# Mutations in a minibinder against a bacterial CoA-binding domain-containing protein

Target, a bacterial CoA-binding domain-containing protein: MKNSKQLIEEFTSLKSLAVVGVSRNKDKFGSMIYRELKAKGYKMFAINPELDMFEGDRCYAGLGALPEKPEGVIIVVQPAAALKVLEDMAKQGIQYAWIQQGANSPENEAKAQELGLKVVAGECAFMFFPPIESIHKFHRTINKIFGKLPR

Starting design, a 90-residue minibinder: SELERITNGLVDEILNGPMTIGIADYILQQVKAPDPKSEPGRRILKAALTFIRQLIAKDEFEIEEEGDDSSIADLNFAKDIEAEIEEALQ

This is the structural model for those sequences.
């Protein structure tokens, strides 16, 4: 499955998203994605069956436990667990999936296609969503280096 | 030289700054930006490789010693970055 520019733009234009795979460790991708996108104005739902709360917000056990249906799901769990998340998405009628780089597998891509989902597979959300603050600081340093070199 | 000072600063930021998995992601998108044939480019790539390997070791420890399966996706991602940097340095 190839990721299309159009599908990526469709996903990043959604207004409400769930992150499957938030963690107590604030430096893991799921936790960072949730926090940064919430700060950028997305309506965010945190999902981890082992947590009741995440960074002051309610954390839910699964997609079926959410108080409303999100427009898309960002999947940041190990590849084997992502398979079940894709099945739950189809059950809940949620069409847009973002399988984070590191969470994807050929099996996940095949399942998403079988289920008829609109999937961005194996891309890192930080590449395509609004700038993440920690990356912005690093980008400023990099831009100083490359901005001083001939184009 | 000015280029040498800027290169030293970036290498220091990569190795000693408050590096996170988000910065690892940024390094992935920049793996081809440093010229691997130039001395400054190789220094930047080698610093990025050192950082990524530290992150891999941390993720492996969390999975193996603490049973933290939430680190598996992060580890897979970091290994992709490592492979890209290694290829660029070939």
């Amino acid at each position: 499955m190839k990721n299309s520019k159009q599908l990526i733009e469709e996903f990043t234009s959604l207004k409400s998203l769930a992150v499957v795979g938030v963690s107590r460790n604030k430096d893991k991708f799921g936790s960072m994605i949730y926090r940064e996108l919430k700060a950028k104005g997305y309506k965010m739902f945190a999902i981890n069956p082992e947590l009741d709360m995440f960074e002051g917000d309610r954390c839910y056990a699964g997609l079926g436990a959410l108080p409303e249906k999100p427009e898309g799901v960002i999947i940041v769990v190990q590849p084997a667990a992502a398979l079940k998340v894709l099945e739950d998405m189809a059950k809940q009628g949620i069409q847009y999936a973002w399988i984070q780089q590191g969470a994807n597998s050929p099996e996940n891509e095949a399942k998403a296609q079988e289920l008829g989902l609109k999937v961005v597979a194996g891309e890192c959300a930080f590449m395509f969503f609004p700038p993440i603050e920690s990356i912005h600081k690093f980008h400023r340093t990099i831009n100083k280096i490359f901005g001083k070199l001939p184009r | 030289s000015e280029l040498e000072r800027i290169t030293n600063g970036l290498v220091d930021e990569i190795l000693n700054g408050p590096m996170t998995i988000g910065i690892a992601d940024y390094i992935l998108q920049q793996v081809k930006a440093p010229d691997p044939k130039s001395e400054p480019g190789r220094r930047i790539l080698k610093a990025a490789l050192t950082f990524i390997r530290q992150l891999i070791a941390k993720d492996e420890f969390e999975i193996e010693e603490e049973g933290d399966d939430s680190s598996i996706a992060d580890l897979n991602f970091a290994k992709d970055i490592e492979a890209e940097i290694e290829e660029a340095l070939q």

Helices 1 and 2 of the binder lie against a largely hydrophobic stretch of the target that includes Ile135, Phe138, Ile142 and Ile145. Helix 2 also reaches target Phe29, Met32, Cys124 and Met127. Acidic residues on helix 3 pair with target Lys28, while helix 4 meets the target loop from Gln101 to Ala103.

All structures and outcomes here are computed predictions, not laboratory measurements. Each mutant is made from, and compared with, the best design so far, called the working design.

## Asn76Thr

Binder Asn76, on helix 4, packs against target Gly102 and hydrogen-bonds to its backbone. Changing it to threonine leaves a weaker predicted binder, and the mutation is dropped. The mutant cannot be placed reliably on the target. Threonine is polar but shorter and branched, and it may fail to reach the backbone as the amide does.

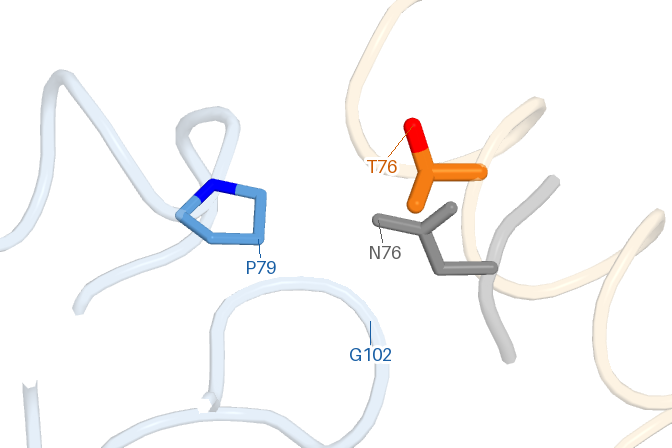
Asn76Thr beside target Pro79 and Gly102, with the old side chain in gray, the new one in orange and target residues in blue. These views use one predicted model apiece and draw its polar contacts as dashes; the description keeps to bonds found in a majority of the models.

## Glu2Tyr

Binder Glu2, at the start of helix 1, forms a salt bridge with target Lys148. The model suggests that Glu2Tyr leaves affinity about where it was, so the working design stands. Tyr2 makes no lasting contact. The bridge seems to contribute little, as is common for charge pairs exposed to water.

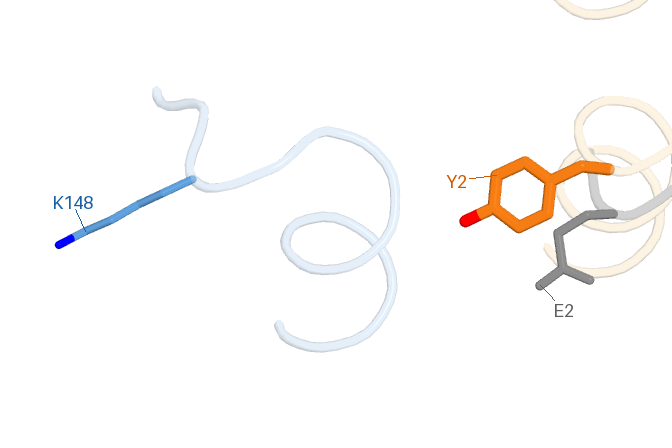
Glu2Tyr near target Lys148.

## Ala73Leu + Asn76Phe

On binder helix 4, Ala73 rests against target Ala103, and Asn76 bonds to the backbone of target Gly102. The double mutant is predicted to bind worse and is set aside. Its position on the target is uncertain. Both side chains grow, and phenylalanine cannot make the amide's hydrogen bond, so crowding or the missing bond could be responsible.

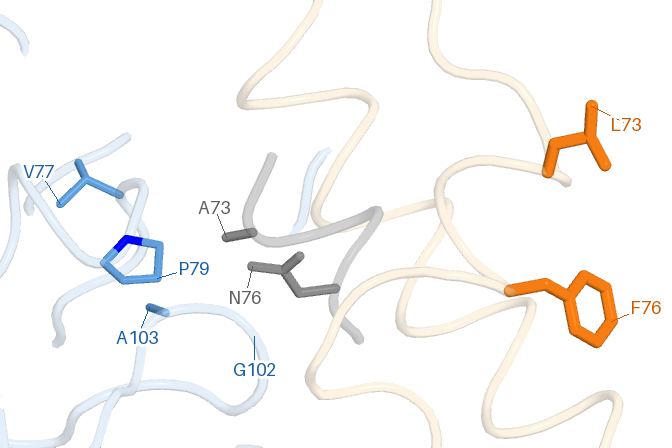
Ala73Leu + Asn76Phe laid onto the earlier design's pose, with target Val77, Pro79, Gly102 and Ala103.

## Tyr26Ala

Binder Tyr26, on helix 2, lies against target Ile135, Phe138 and His139. Replacing it with alanine gives a roughly equal predicted binder, and Tyr26 stays. Ala26 retains only the Phe138 contact, while binder Ala73 picks up target Val76. The contacts do not explain why losing so large a ring costs so little.

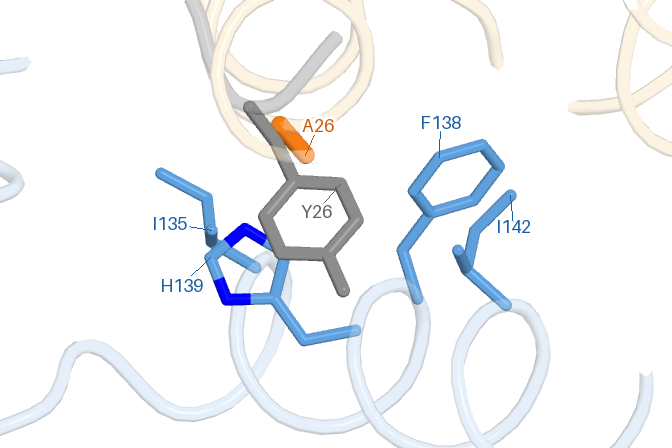
Tyr26Ala among target Ile135, Phe138, His139 and Ile142.

## Ile21Thr

Binder Ile21, at the start of helix 2, contacts target Phe29 and Met32. The model puts the affinity of Ile21Thr below that of the working design, which is retained. No dependable pose emerges. Threonine keeps the branching but is smaller and carries a hydroxyl, which probably suits these nonpolar neighbours poorly.

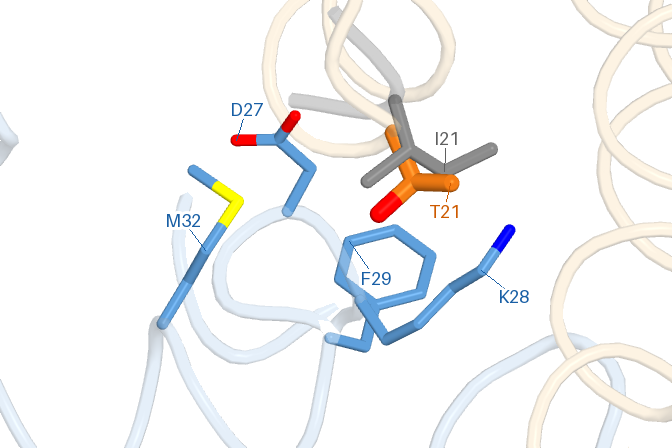
Ile21Thr with target Asp27, Lys28, Phe29 and Met32.

## Thr20Ala + Gln29Glu

Binder Thr20, in the loop before helix 2, touches target Met32, and binder Gln29, within that helix, touches target Met127. This pair is expected to bind worse and is not kept. The predicted placement is again unreliable. Alanine may remove a hydroxyl that caps the helix, and glutamate puts a charge beside a methionine, but the effects cannot be separated.

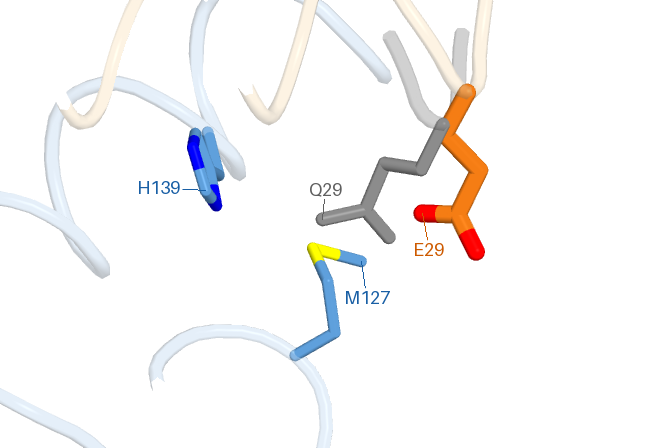
Gln29Glu near target Met127 and His139.

## Glu2Gly

This mutation removes the side chain of binder Glu2, the salt-bridge partner of target Lys148. It leaves a comparable predicted binder, and the working design is unchanged. Gly2 has no persistent contact. With tyrosine and glycine both tolerated, neither charge nor size appears to matter here.

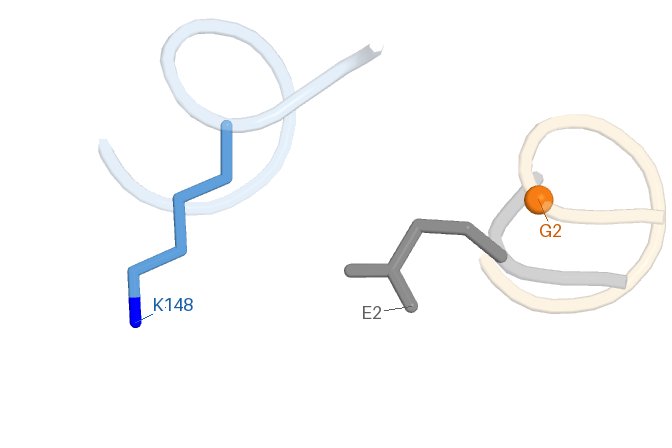
Glu2Gly near target Lys148.

## Glu2Gln + Leu3Phe

On binder helix 1, Glu2 pairs with target Lys148 and Leu3 sits against target Leu149. The model suggests that mutating both leaves affinity much as before, and neither mutation is adopted. Gln2 loses the bridge, Phe3 still meets Leu149, and binder Leu10 shifts from target Phe138 to Phe146. The helix end probably has room for either hydrophobic side chain.

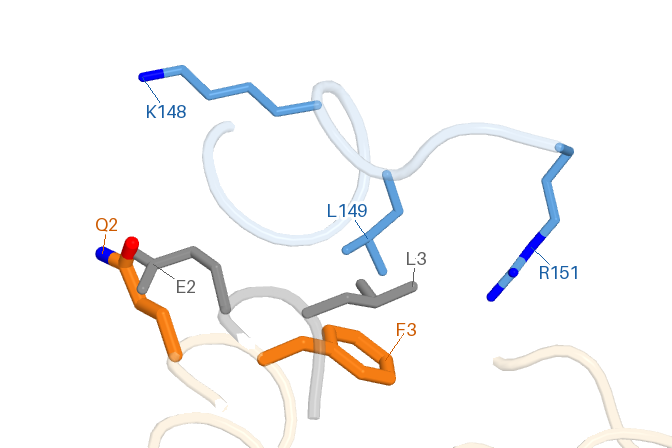
Glu2Gln + Leu3Phe with target Lys148, Leu149 and Arg151.

## Ile21Leu

Leucine replaces binder Ile21, the helix 2 residue against target Phe29 and Met32. The mutant is predicted to bind about as well, so isoleucine remains. Leu21 keeps Phe29 but loses Met32. Helix 1 contacts also shift: binder Leu3 gains target Pro150, binder Glu13 gains target Thr141, and binder Leu10 trades target Phe138 for Phe146. Set beside the threonine result, this suggests that position 21 needs nonpolar bulk more than an exact shape.

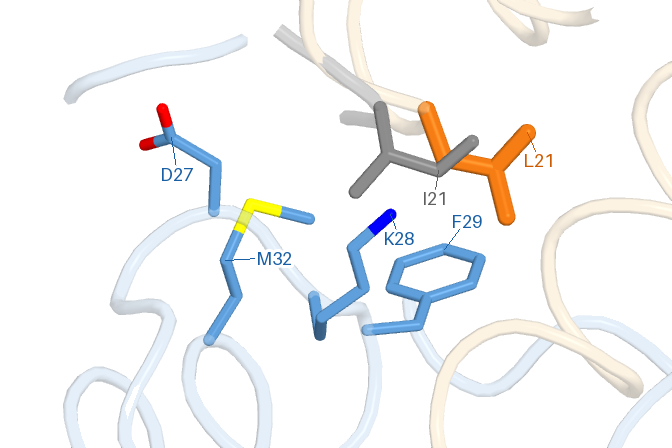
Ile21Leu with target Asp27, Lys28, Phe29 and Met32.

## Ile6Leu

Binder Ile6, on helix 1, packs against target Ile145 and Lys148. Ile6Leu gives a far stronger predicted binder and becomes the working design.

Leu6 lies against target Lys144 and Ile145. Binder Leu3 now also reaches target Ile145, and binder Glu13 forms a salt bridge with target Lys137, although binder Leu10 loses target Ile142. Leucine branches farther from the backbone than isoleucine and favors helices more. It may therefore seat the whole helix better, which would account for new contacts at both ends.

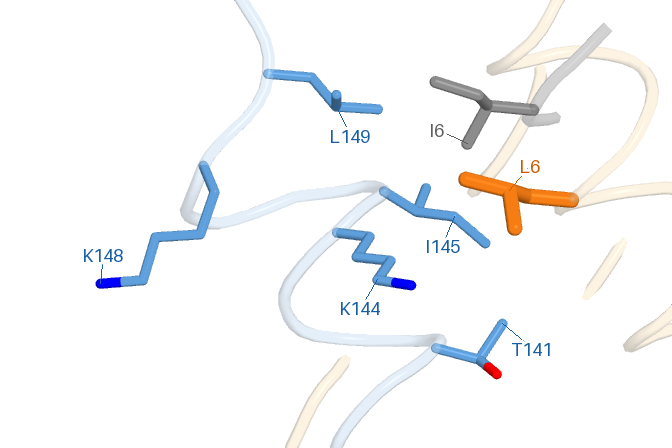
Ile6Leu with target Thr141, Lys144, Ile145, Lys148 and Leu149.

## Ile21Asn + Ala73Ile

In the working design, binder Ile21 on helix 2 touches target Phe29, and binder Ala73 on helix 4 touches target Ala103. The model indicates much lower affinity for the double mutant, which is discarded.

Asn21 stays against Phe29 and hydrogen-bonds to the backbone of target Asp27. Ile73 spreads across target Val76, Val77, Gln78, Gly102 and Ala103. Elsewhere, binder Met19, Tyr26 and Val31 lose target Phe138, Met127 and Phe146, respectively, and binder Lys58 approaches the like charge of target Lys28. A polar residue at 21, added bulk at 73, or both may displace the binder, outweighing the local gains.

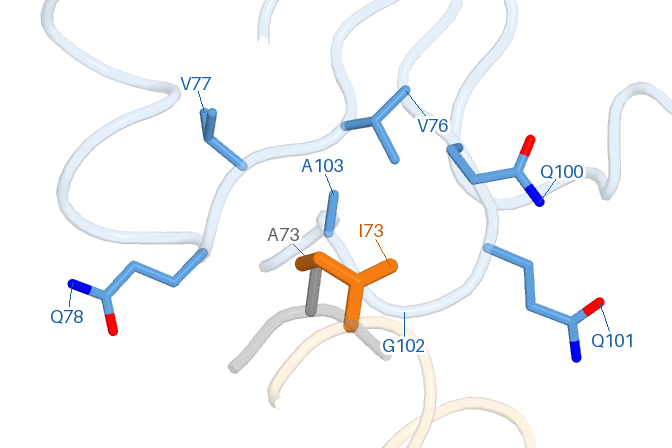
Ala73Ile among target Val76, Val77, Gln78, Gln100, Gln101, Gly102 and Ala103.

## Ser71Asp

Binder Ser71, on helix 4, hydrogen-bonds to target Lys28. The aspartate mutant is expected to bind about the same and is not carried forward.

Asp71 only grazes target Ser23 and Lys28. Binder Glu62 loses its bridge to that lysine, binder Leu3 leaves target Leu149, and binder Asp68 nears the like-charged target Glu50. Binder Asp69, however, gains packing with target Val77 and a backbone hydrogen bond with target Gln78. These gains and losses may cancel.

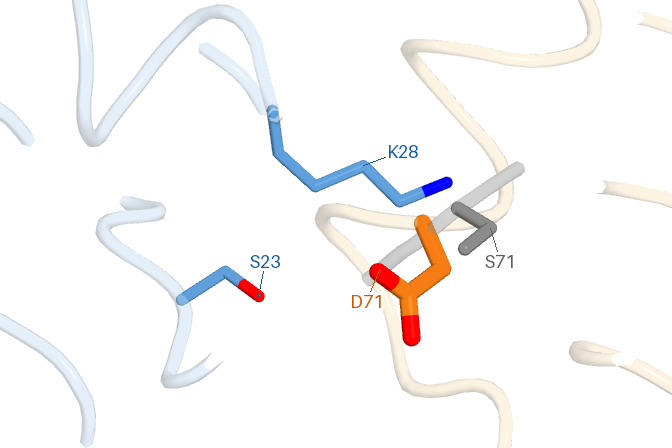
Ser71Asp near target Ser23 and Lys28.

## Ile23Tyr

Binder Ile23, on helix 2, fits against target Ser134 and Phe138. Tyrosine here makes a far weaker predicted binder, so Ile23 stays.

Tyr23 finds no stable contact. Binder Glu13 loses its bridge to target Lys137, and both it and binder Met19 leave target Phe138. New contacts from binder Leu10, Ile14 and Thr20 to target Ile142, Phe138 and Asp27, respectively, do not compensate. The ring is probably too large for this space and disturbs the packing around Phe138.

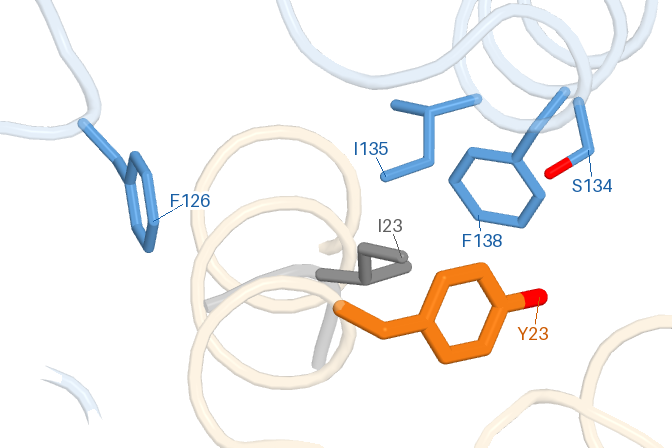
Ile23Tyr with target Phe126, Ser134, Ile135 and Phe138.

## Asp25Tyr + Ala48Leu

Binder Asp25, on helix 2, only brushes target Cys124 and Met127, and binder Ala48, on helix 3, has no regular target contact. The model suggests that the pair raises affinity, and both mutations enter the working design.

Tyr25 packs against Cys124 and Met127 and hydrogen-bonds to target Gln101. Leu48 remains off the interface, while binder Leu3 and Leu10 lose target Leu149 and Thr141, respectively. An aromatic ring plausibly suits the sulfur-containing side chains better than a carboxylate does. Neither mutation is tested alone, however, and Leu48 could act through the binder's fold.

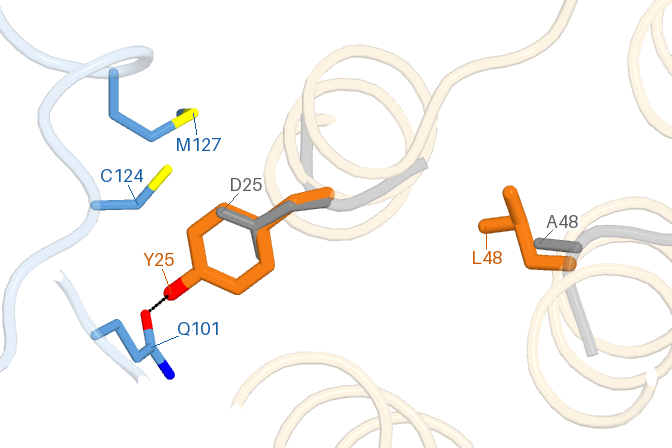
Asp25Tyr + Ala48Leu, with target Gln101, Cys124 and Met127.

## Pro34His

Binder Pro34, at the end of helix 2, rests on target Phe146. The histidine mutant is predicted to bind better and becomes the working design. His34 keeps that contact and adds a hydrogen bond to target Asn143, while binder Asp35 also comes against Phe146. Histidine offers both a flat ring and polar nitrogens, which probably suits adjacent aromatic and amide side chains. Removing proline may also relax the helix end.

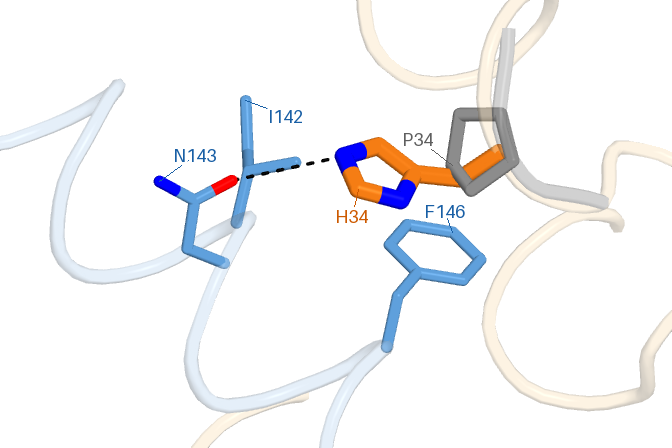
Pro34His with target Ile142, Asn143 and Phe146.

## Ile72Val

Binder Ile72, on helix 4, leans on target Gln78. Shortening it to valine leaves an equally good predicted binder, and the working design stands. Val72 preserves the contact, so the extra carbon appears unnecessary.

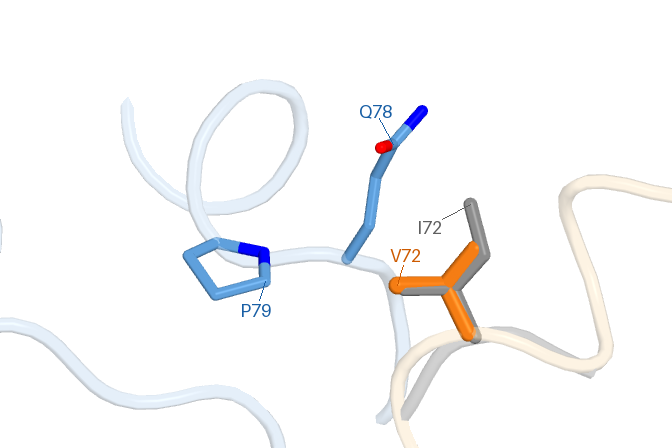
Ile72Val beside target Gln78 and Pro79.

## Asp59Tyr + Ile72Val

Binder Asp59, on helix 3, forms a salt bridge with target Lys28, and binder Ile72 contacts target Gln78. The model leaves affinity essentially unchanged for this pair, which is not adopted. Val72 again meets Gln78, but Tyr59 scarcely reaches Lys28. Binder Asp68 now bridges to that lysine and binder Ser70 hydrogen-bonds to it, probably replacing the lost pairing.

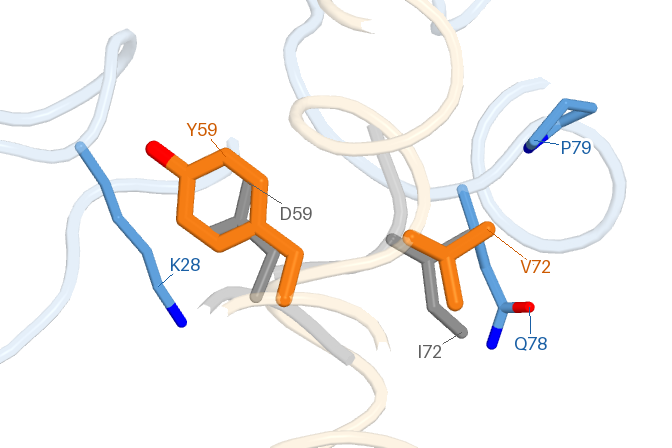
Asp59Tyr + Ile72Val with target Lys28, Gln78 and Pro79.

## Thr50Ser

Binder Thr50, on helix 3, has no consistent contact with the target. The serine mutant is predicted to bind about the same, and Thr50 is kept. Ser50 also stays clear of the target, as expected for a conservative change away from the interface.

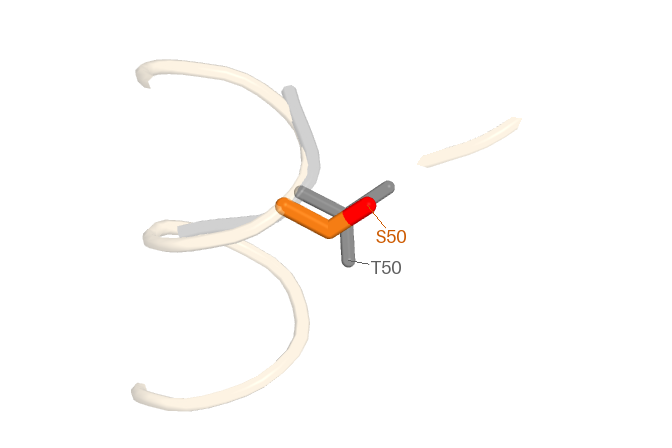
Thr50Ser, with no target residue close enough to be drawn.

## The final design

The best design carries Ile6Leu + Asp25Tyr + Pro34His + Ala48Leu. It is predicted to bind far better than the starting design, and its interface is modelled with confidence.

Final sequence: SELERLTNGLVDEILNGPMTIGIAYYILQQVKAHDPKSEPGRRILKALLTFIRQLIAKDEFEIEEEGDDSSIADLNFAKDIEAEIEEALQ

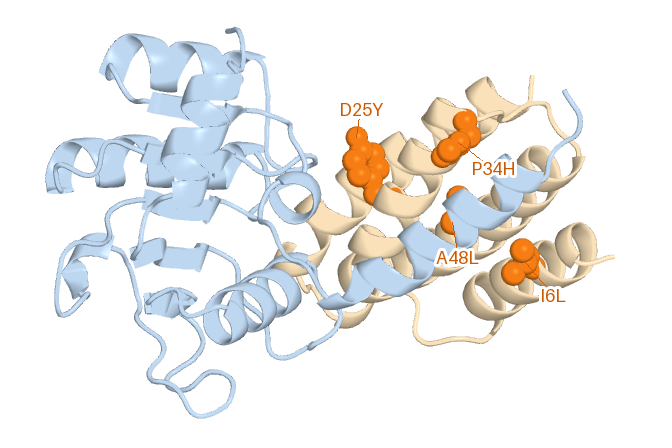
The final complex, with the target in pale blue, the binder in pale orange and side chains that differ from the start as orange spheres.

## What this target wants from a binder

The predictions favor well-fitted hydrophobic side chains along the target surface from Phe138 to Phe146. On the binder, that means leucine at 6 against target Ile145, isoleucine at 23 against target Phe138, and histidine at 34 beside target Asn143 and Phe146. They also favor isoleucine or leucine at 21 against target Phe29, and asparagine at 76 for the target Gly102 backbone. Tyrosine at 25 fits target Gln101, Cys124 and Met127, although its predicted benefit is seen only together with binder Leu48.

Binder positions 2, 26, 50 and 72 tolerate the substitutions tried. Target Lys28 attracts acidic and hydroxyl partners, but these appear interchangeable.

The predictions disfavor tyrosine at binder position 23, a small polar residue at 21, and replacement of Asn76. Bulk at 73 and Thr20Ala + Gln29Glu also warrant caution, though that evidence comes only from double mutants.